The target is the T9SS type A sorting domain-containing protein from an uncultured Chryseobacterium species.

Target sequence: MRRTILATNDVKADADNWVIYPNPSSAGEKLYIKTKNSRNLTVTVSDMSGRVIEKPSLSEEGNGTLRINHHLEKGVYMLQVSDGKESKSSKLIIK

Starting binder sequence: SEEEELERVINIFLFHYPSIDDDEEYIDLEELEKALRSAEEILEREEVSEEKRRKVRELKRKLEELIERKRREEEN

The two are predicted to dock like this:
């Protein structure tokens, strides 16, 4: 069943909740988060030493997409995305 | 609190450990040295579980290896 395959698989477990792209991202390139449930999202960026570097603002772009307004330098970061109920971490590489 | 900060730092270290070799070209020497200092500080703190302590030691060894390798590369 076409509609059922996306709903009945409970594919939220195997599908993404939050997809961050592009990754790696070039300096100056816009960074986005794609989400099905975008309410009250916050992003926290930490470096490899464990220091919180930035909590960028998010701008709505439409169609389930938010822009992450960051000022990160080249490096490897952990982005923690939270909606107040769950939290997930994604690796971000700024090249 | 210091406990919450420590847990956050440990979680960030454990997040990076599995892929750190793949990400090496994007990590400069200064960033690696800061991470090593953080790992050393964690290992000196109380209240770190043996499981987490073991993982931080493994990451510390990997960081030392990457730092040594990167220093050799920058000397060329």
């Amino acid at each position: 069943m076409r509609r059922t395959i996306l709903a009945t698989n409970d594919v939220k477990a195997d599908a993404d909740n939050w997809v961050i792209y592009p990754n790696p991202s070039s300096a100056g390139e816009k960074l986005y988060i794609k989400t099905k449930n975008s309410r009250n999202l916050t992003v926290t960026v930490s470096d490899m030493s464990g220091r919180v570097i930035e909590k960028p603002s998010l701008s709505e772009e439409g169609n389930g997409t938010l822009r992450i307004n960051h000022h990160l330098e080249k490096g490897v970061y952990m982005l923690q995305v939270s909606d107040g109920k769950e939290s997930k971490s994604s690796k971000l590489i700024i090249k | 609190s210091e406990e919450e900060e420590l847990e956050r730092v440990i979680n960030i270290f454990l997040f990076h450990y599995p892929s750190i070799d793949d990400d090496e070209e994007y990590i400069d020497l200064e960033e690696l040295e800061k991470a090593l200092r953080s790992a050393e500080e964690i290992l000196e703190r109380e209240e770190v579980s043996e499981e987490k302590r073991r993982k931080v030691r493994e990451l510390k060894r990997k960081l030392e290896e990457l730092i040594e390798r990167k220093r050799r590369e920058e000397e060329n």

All structures and effects on binding described here were predicted by computer, and none was measured.

## Mutant 1: V9A/D23N

Predicted binding was far weaker with V9A/D23N than with the starting binder, which remained the parent sequence. V9, in the binder's first helix, had rested against target G50, while D23, in the second, had formed a salt bridge with target K91. Alanine offers less surface and asparagine has no charge, so either could have hurt. The mutant could not be placed reliably on the target.

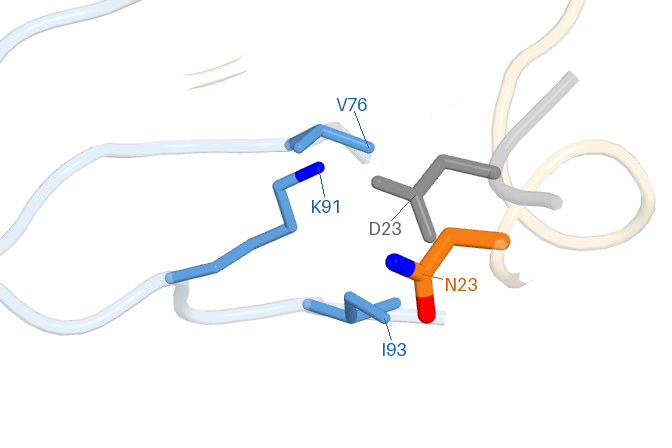
D23N near target V76, K91 and I93, with the old side chain in gray, the new one in orange and target residues in blue. The close-ups each come from a single predicted structure, whose polar contacts are dashed; some don't hold up in repeat predictions, and the text doesn't count them.

## Mutant 2: F15W/D23E

F15W/D23E was predicted to be harmful. In the binder's first helix, F15 had lain across target M78, S89, S90 and K91, a strand surface that tryptophan may have been too bulky to fit. Glutamate kept the charge at binder position 23 but lengthened its reach. With no dependable model of the complex, neither effect could be checked.

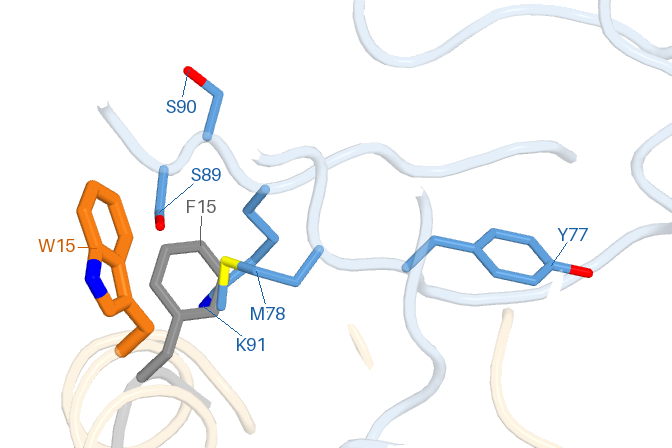
F15W beside target Y77, M78 and S89 to K91.

## Mutant 3: Y26F/L63A

The pair Y26F/L63A weakened predicted binding sharply and left the binding mode uncertain. Binder Y26, in the second helix, had leaned on target I93 and K95, and L63, in the fourth, had only grazed target M48. Losing a hydroxyl and a marginal contact does not readily explain so large a drop, although removing leucine might have loosened the binder's own fold.

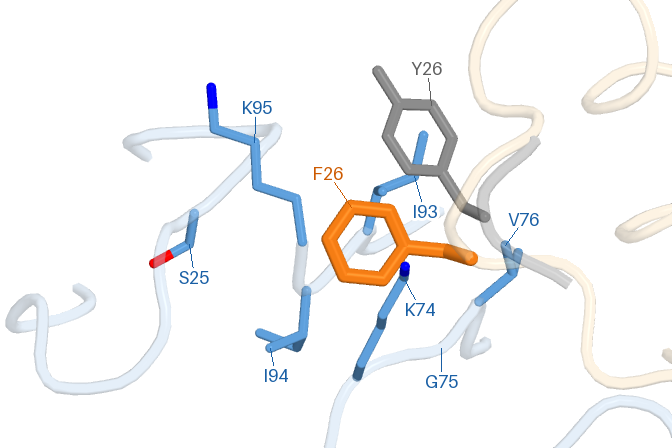
Y26F laid onto the parent's pose, near target V76, I93 and K95.

## Mutant 4: I12H/F15L/S38D

With I12H/F15L/S38D, predicted binding was again much weaker. Binder I12 had covered target S46, G50 and M78, and S38, in the third helix, had hydrogen-bonded to the backbone of target S49. The substitutions introduced a polar ring, removed the aromatic ring of binder F15 and put a charge beside the target's loop. No convincing complex emerged to tell these effects apart.

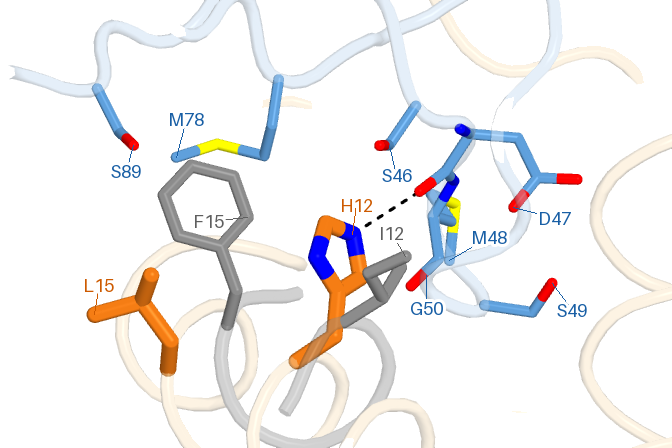
I12H and F15L beside target S46 to G50, M78 and S89.

## Mutant 5: F15Q/A35Y

Binding was predicted to be weaker for F15Q/A35Y. Binder Q15 still reached target M78 but lost S89, S90 and K91, suggesting that a flexible amide covered this surface less well than a ring. In the binder's third helix, A35 had touched target M48, and tyrosine added S49. Other contacts shifted, including a new salt bridge from binder K34 to target D47, but the gains apparently did not offset the losses.

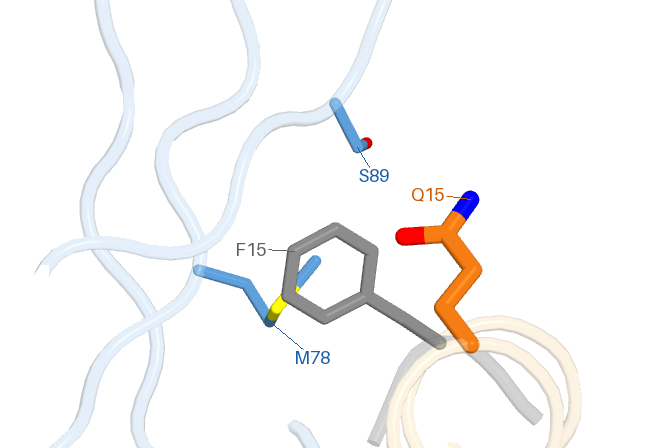
F15Q near target M78 and S89, with the old binder laid onto the new pose.

## Mutant 6: R8K/F15H/I20T

R8K/F15H/I20T was predicted to be very harmful. Binder R8 had only brushed target G50 and V52, whereas F15 and I20 had made fuller contacts, the latter with target M48. Histidine and threonine are smaller and more polar than the residues they replaced, so reduced hydrophobic contact is a plausible cause, though the mutant's position on the target was unresolved.

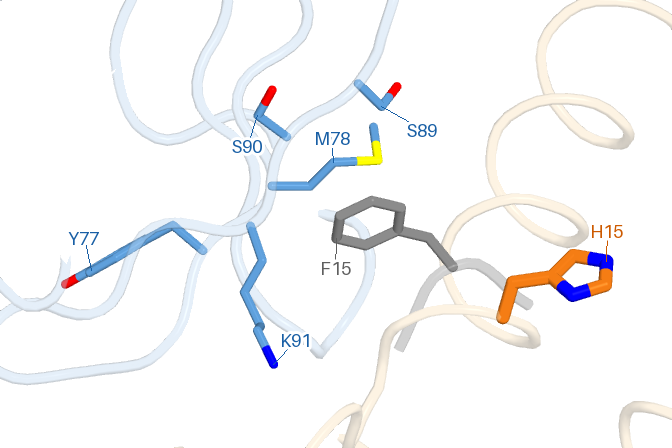
F15H laid onto the parent's pose, beside target M78 and S89 to K91.

## Mutant 7: A35M/V56L

A35M/V56L made predicted binding far stronger, and this mutant became the parent sequence. Binder M35 met target M48 just as alanine had, but its long, flexible, nonpolar chain may have fitted more closely. Position 56, in the binder's fourth helix, had no steady target contact before or after, so any contribution was probably indirect. The contacts did not fully explain the gain: binder S38 actually lost its hold on target S49, and binder I12 left target S46.

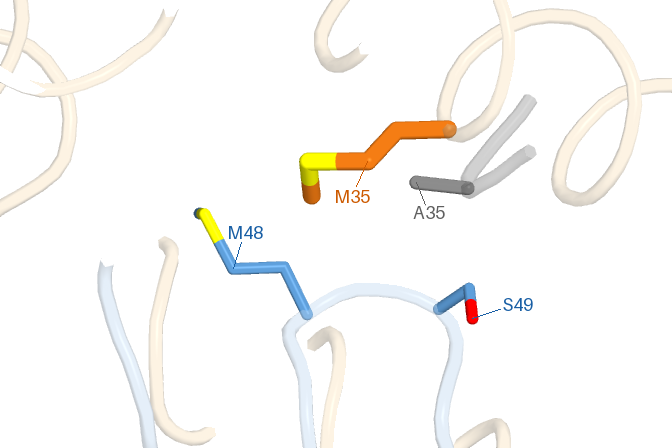
A35M beside target M48 and S49.

## Mutant 8: F13Q/F15T

Predicted binding fell steeply with F13Q/F15T. In the parent sequence, F13 in the first helix had sat against target M48 and S49, while F15 covered the patch from target M78 to K91. Trading both rings for polar side chains probably stripped too much nonpolar surface from this helix, and no reliable binding mode was found.

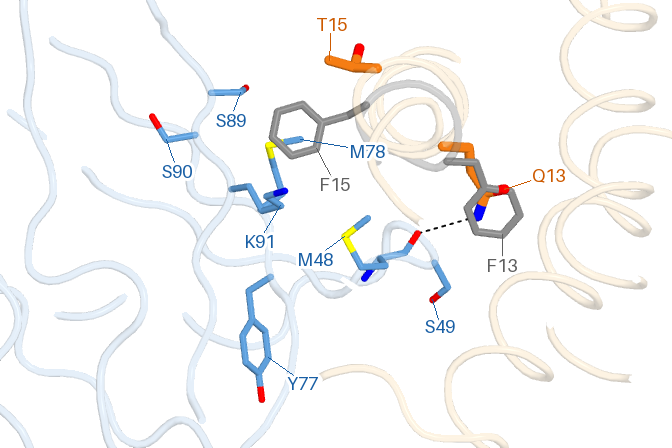
F13Q and F15T near target M48, S49, M78 and S89 to K91.

## Mutant 9: I12T/S19T

I12T/S19T was predicted to be helpful, and both substitutions were carried forward. Binder I12 had touched target G50 and M78; threonine, also branched but smaller, touched M48 and G50. In the loop after the binder's first helix, T19 preserved the hydrogen bond that serine had made to target K91. Its extra methyl group may have steadied that loop, but the contacts did not show which substitution mattered.

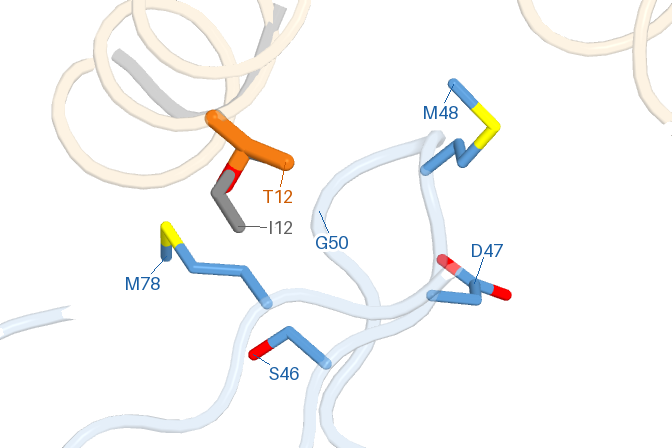
I12T near target S46, M48, G50 and M78.

## Mutant 10: F15V/H16E

For F15V/H16E, predicted binding was much weaker than for the new parent sequence. Binder H16, in the first helix, had contacted target M48 and Y77. Glutamate would bring a negative charge to that largely nonpolar spot, and valine would span less of the target than binder F15 had. Both are inferences, since the complex was not modelled with confidence.

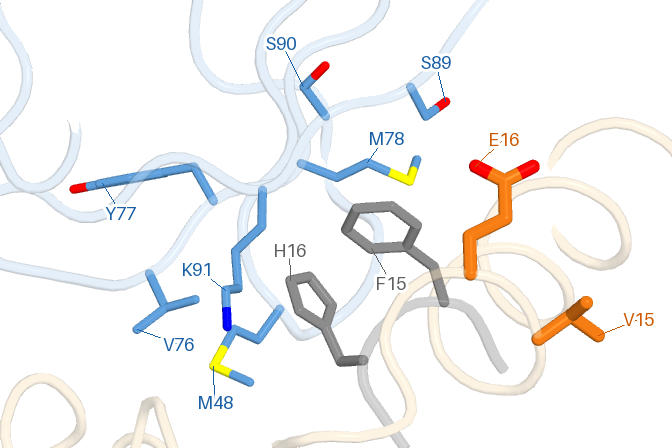
F15V and H16E laid onto the parent's pose, near target M48, Y77, M78 and K91.

## Mutant 11: T12Y/Y26F/M35I

A large loss of predicted binding followed T12Y/Y26F/M35I, with no trustworthy placement of the binder. Binder T12 had sat against target M48 and G50, where tyrosine may have lacked room. Branched isoleucine might also have fitted target M48 less well than binder M35 did, and Y26F once more removed the hydroxyl from the ring next to target I93 and K95.

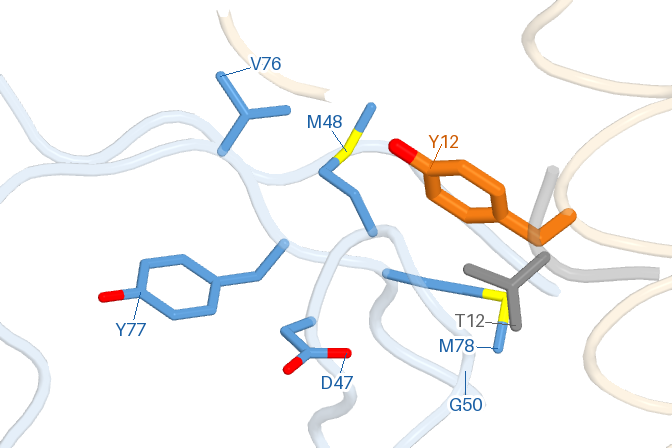
T12Y near target D47, M48, G50 and M78.

## Mutant 12: I10T/F13H/E31A

I10T/F13H/E31A was predicted to do substantial harm. Binder I10 had no steady target contact, and F13 had rested on target S49; making both more polar may have disturbed the first helix's packing. E31, in the binder's third helix, had been a mixed presence, touching target M48 and hydrogen-bonding to the S49 backbone while sitting near the like charge of D47. The resulting complex was too uncertain to apportion the loss.

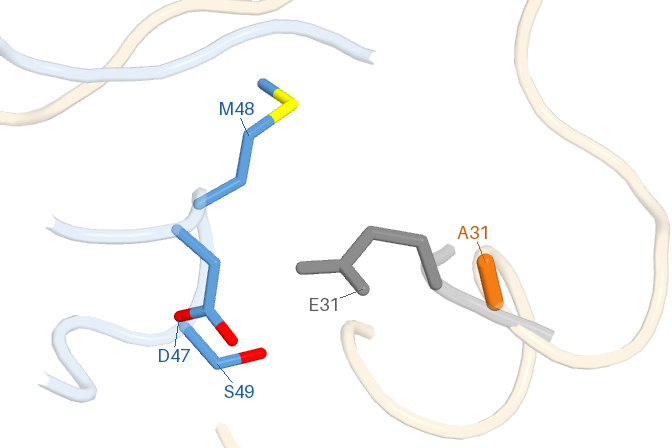
E31A laid onto the parent's pose, beside target D47, M48 and S49.

## Mutant 13: V9L/F15Q

Predicted binding was far weaker with V9L/F15Q. Binder V9 now only skimmed target S49 and G50, and leucine added bulk at that edge. Glutamine at binder position 15 had already covered less of the target in mutant 5, making it a reasonable suspect, but this time there was no credible binding mode to inspect.

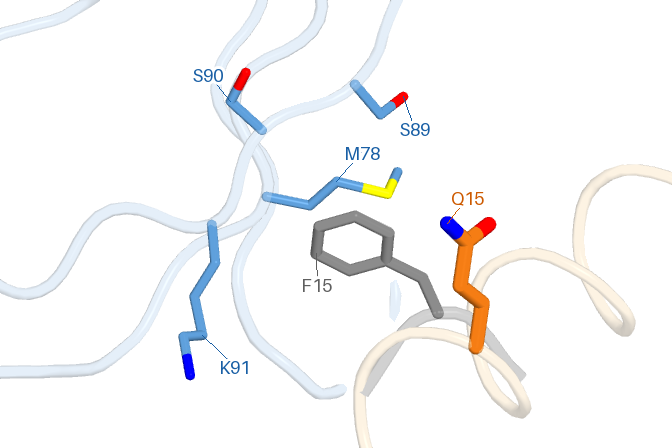
F15Q laid onto the parent's pose, beside target M78 and S89 to K91.

## Mutant 14: F13L/H16F/E31A

F13L/H16F/E31A strengthened predicted binding and became the parent sequence. Where binder H16 had touched target M48 and Y77, F16 also reached D47, V76 and M78, suggesting that a nonpolar ring suited this site. Binder L13 kept the contact with target S49. E31A gave up its target contacts but removed the like charge near target D47, and binder S38 regained its hydrogen bond to the target S49 backbone. Binder T12 also shifted from target M48 to M78.

E31A had been part of mutant 12 too, a reminder that a poorly performing combination does not condemn each of its members.

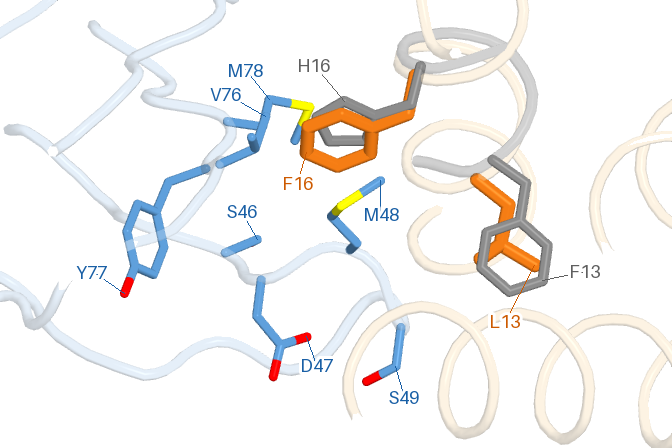
F13L and H16F among target D47 to S49 and V76 to M78.

## Mutant 15: F15M/I27V

The substitutions F15M/I27V were predicted to be strongly harmful. Binder M15 retained target M78, S89 and S90 but lost K91, while loop residue V27 touched target M48 and V76 as isoleucine had. The binder's first helix gained some contacts, but R8 lost a hydrogen bond to the target G50 backbone, L13 left target S49, and F16 left target D47. Staying nonpolar was apparently not enough to preserve the fit.

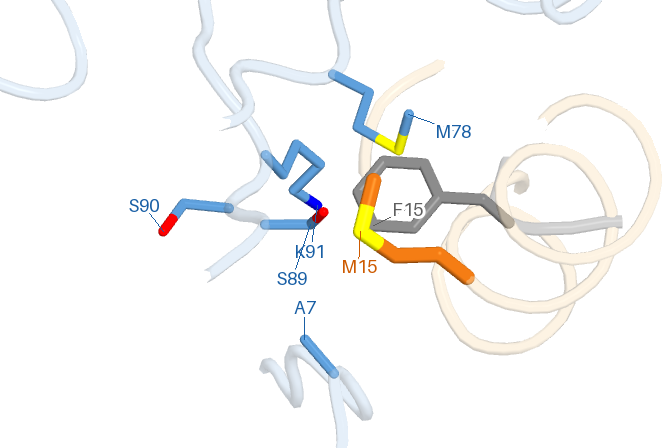
F15M beside target M78 and S89 to K91.

## Mutant 16: D23E/Y26L

D23E/Y26L gave weaker predicted binding. Binder E23 kept the salt bridge to target K91 and added a contact with I93. Binder L26, however, only grazed target V76 and I93, where tyrosine had lain against I93 and K95, and binder F16 lost target D47. The shorter reach of leucine seems the likelier cause, although it was not tested alone.

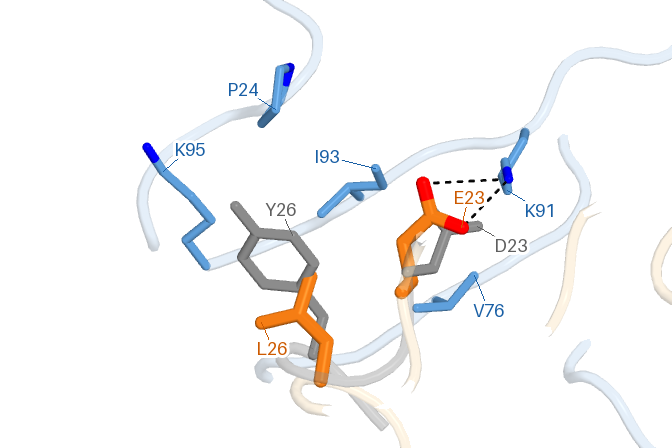
D23E and Y26L near target V76, K91, I93 and K95.

## Mutant 17: E7R/T12I/E44R

E7R/T12I/E44R was predicted to be harmless but brought no clear gain, so the parent sequence stayed. Binder positions 7 and 44 had no steady target contact with either charge. Restoring binder I12 added target S46 to the contacts with G50 and M78, while binder R8 lost its hydrogen bond to the target G50 backbone. Position 12 seemed to accept either compact, branched residue.

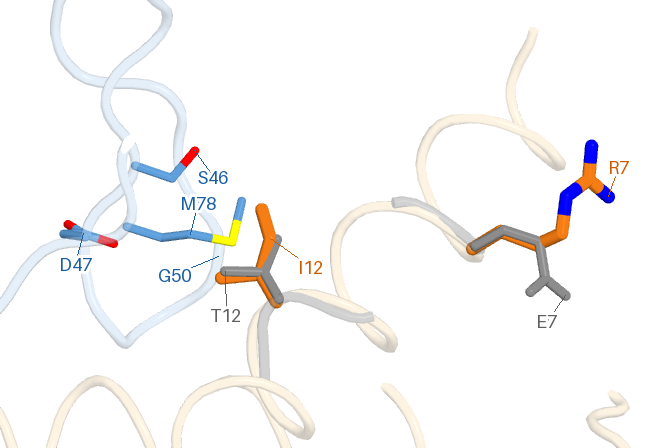
E7R and T12I, shown with target S46, D47, G50 and M78.

## Mutant 18: R8K/F15M/K34I

With R8K/F15M/K34I, predicted binding was much weaker and the binding mode unclear. Binder K34, in the third helix, had sat near the like charge of target R51, so removing it could have eased repulsion. Any such benefit was apparently outweighed, perhaps by replacing binder F15 or by losing the arginine that had hydrogen-bonded to the target G50 backbone.

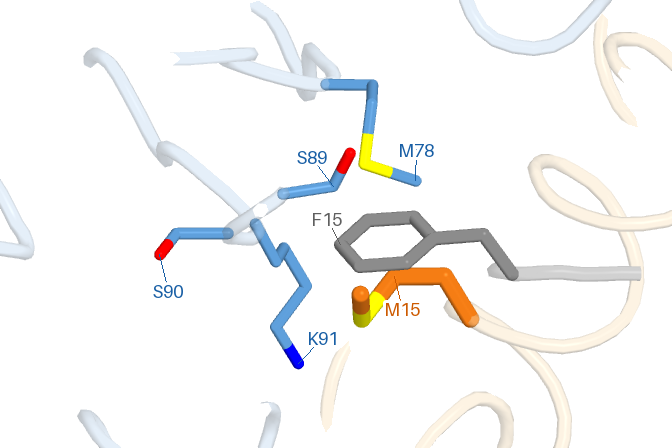
F15M near target M78, S89, S90 and K91.

## Mutant 19: F16Y/D23W

F16Y/D23W was predicted to be highly harmful. Binder F16 had nestled among target D47, M48, V76, Y77 and M78, where an added hydroxyl may have been hard to accommodate. Tryptophan at binder position 23 added bulk and could not form the salt bridge with target K91. No dependable complex was obtained to separate the two.

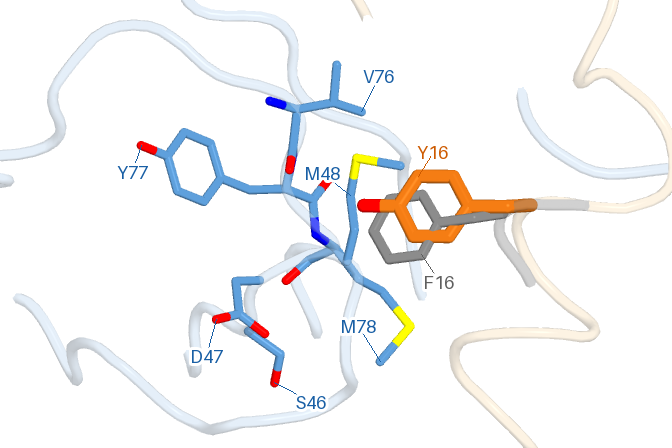
F16Y among target S46 to M48 and V76 to M78.

## What the predictions favor

The best design was mutant 14, with far stronger predicted binding than the starting binder. It carried I12T/F13L/H16F/S19T/E31A/A35M/V56L.

Final binder sequence: SEEEELERVINTLLFFYPTIDDDEEYIDLEALEKMLRSAEEILEREEVSEEKRRKLRELKRKLEELIERKRREEEN

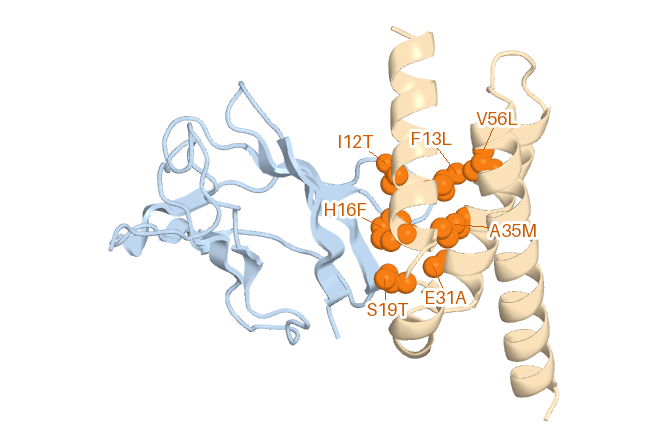
The final complex, with the target in pale blue, the binder in pale orange and side chains that differ from the start as orange spheres.

Because substitutions always came in groups, preferences at single positions are inferences. The predictions favor neighboring phenylalanines at the center of the binder's interface: F15 across target M78 and S89 to K91, and F16 between target M48 and the strand from V76 to M78. Every mutant that replaced F15 had weaker predicted binding, whether the replacement was larger, smaller, polar or nonpolar.

Around them, the models favor enclosing target M48 with nonpolar side chains, supplied by binder I20, I27 and M35. Binder position 12 suits threonine or isoleucine near target G50 and M78, position 13 suits leucine or phenylalanine by target S49, and position 26 suits tyrosine against target I93 and K95. The favored polar contacts are a small hydrogen-bonding residue at binder position 19 and an acidic one at 23, both facing target K91, along with hydrogen bonds from binder R8 and S38 to the target backbone at G50 and S49.

The predictions argue against rings at binder position 12, polar replacements at 13, glutamate or tyrosine at 16, and giving up either the negative charge at 23 or the phenylalanine at 15.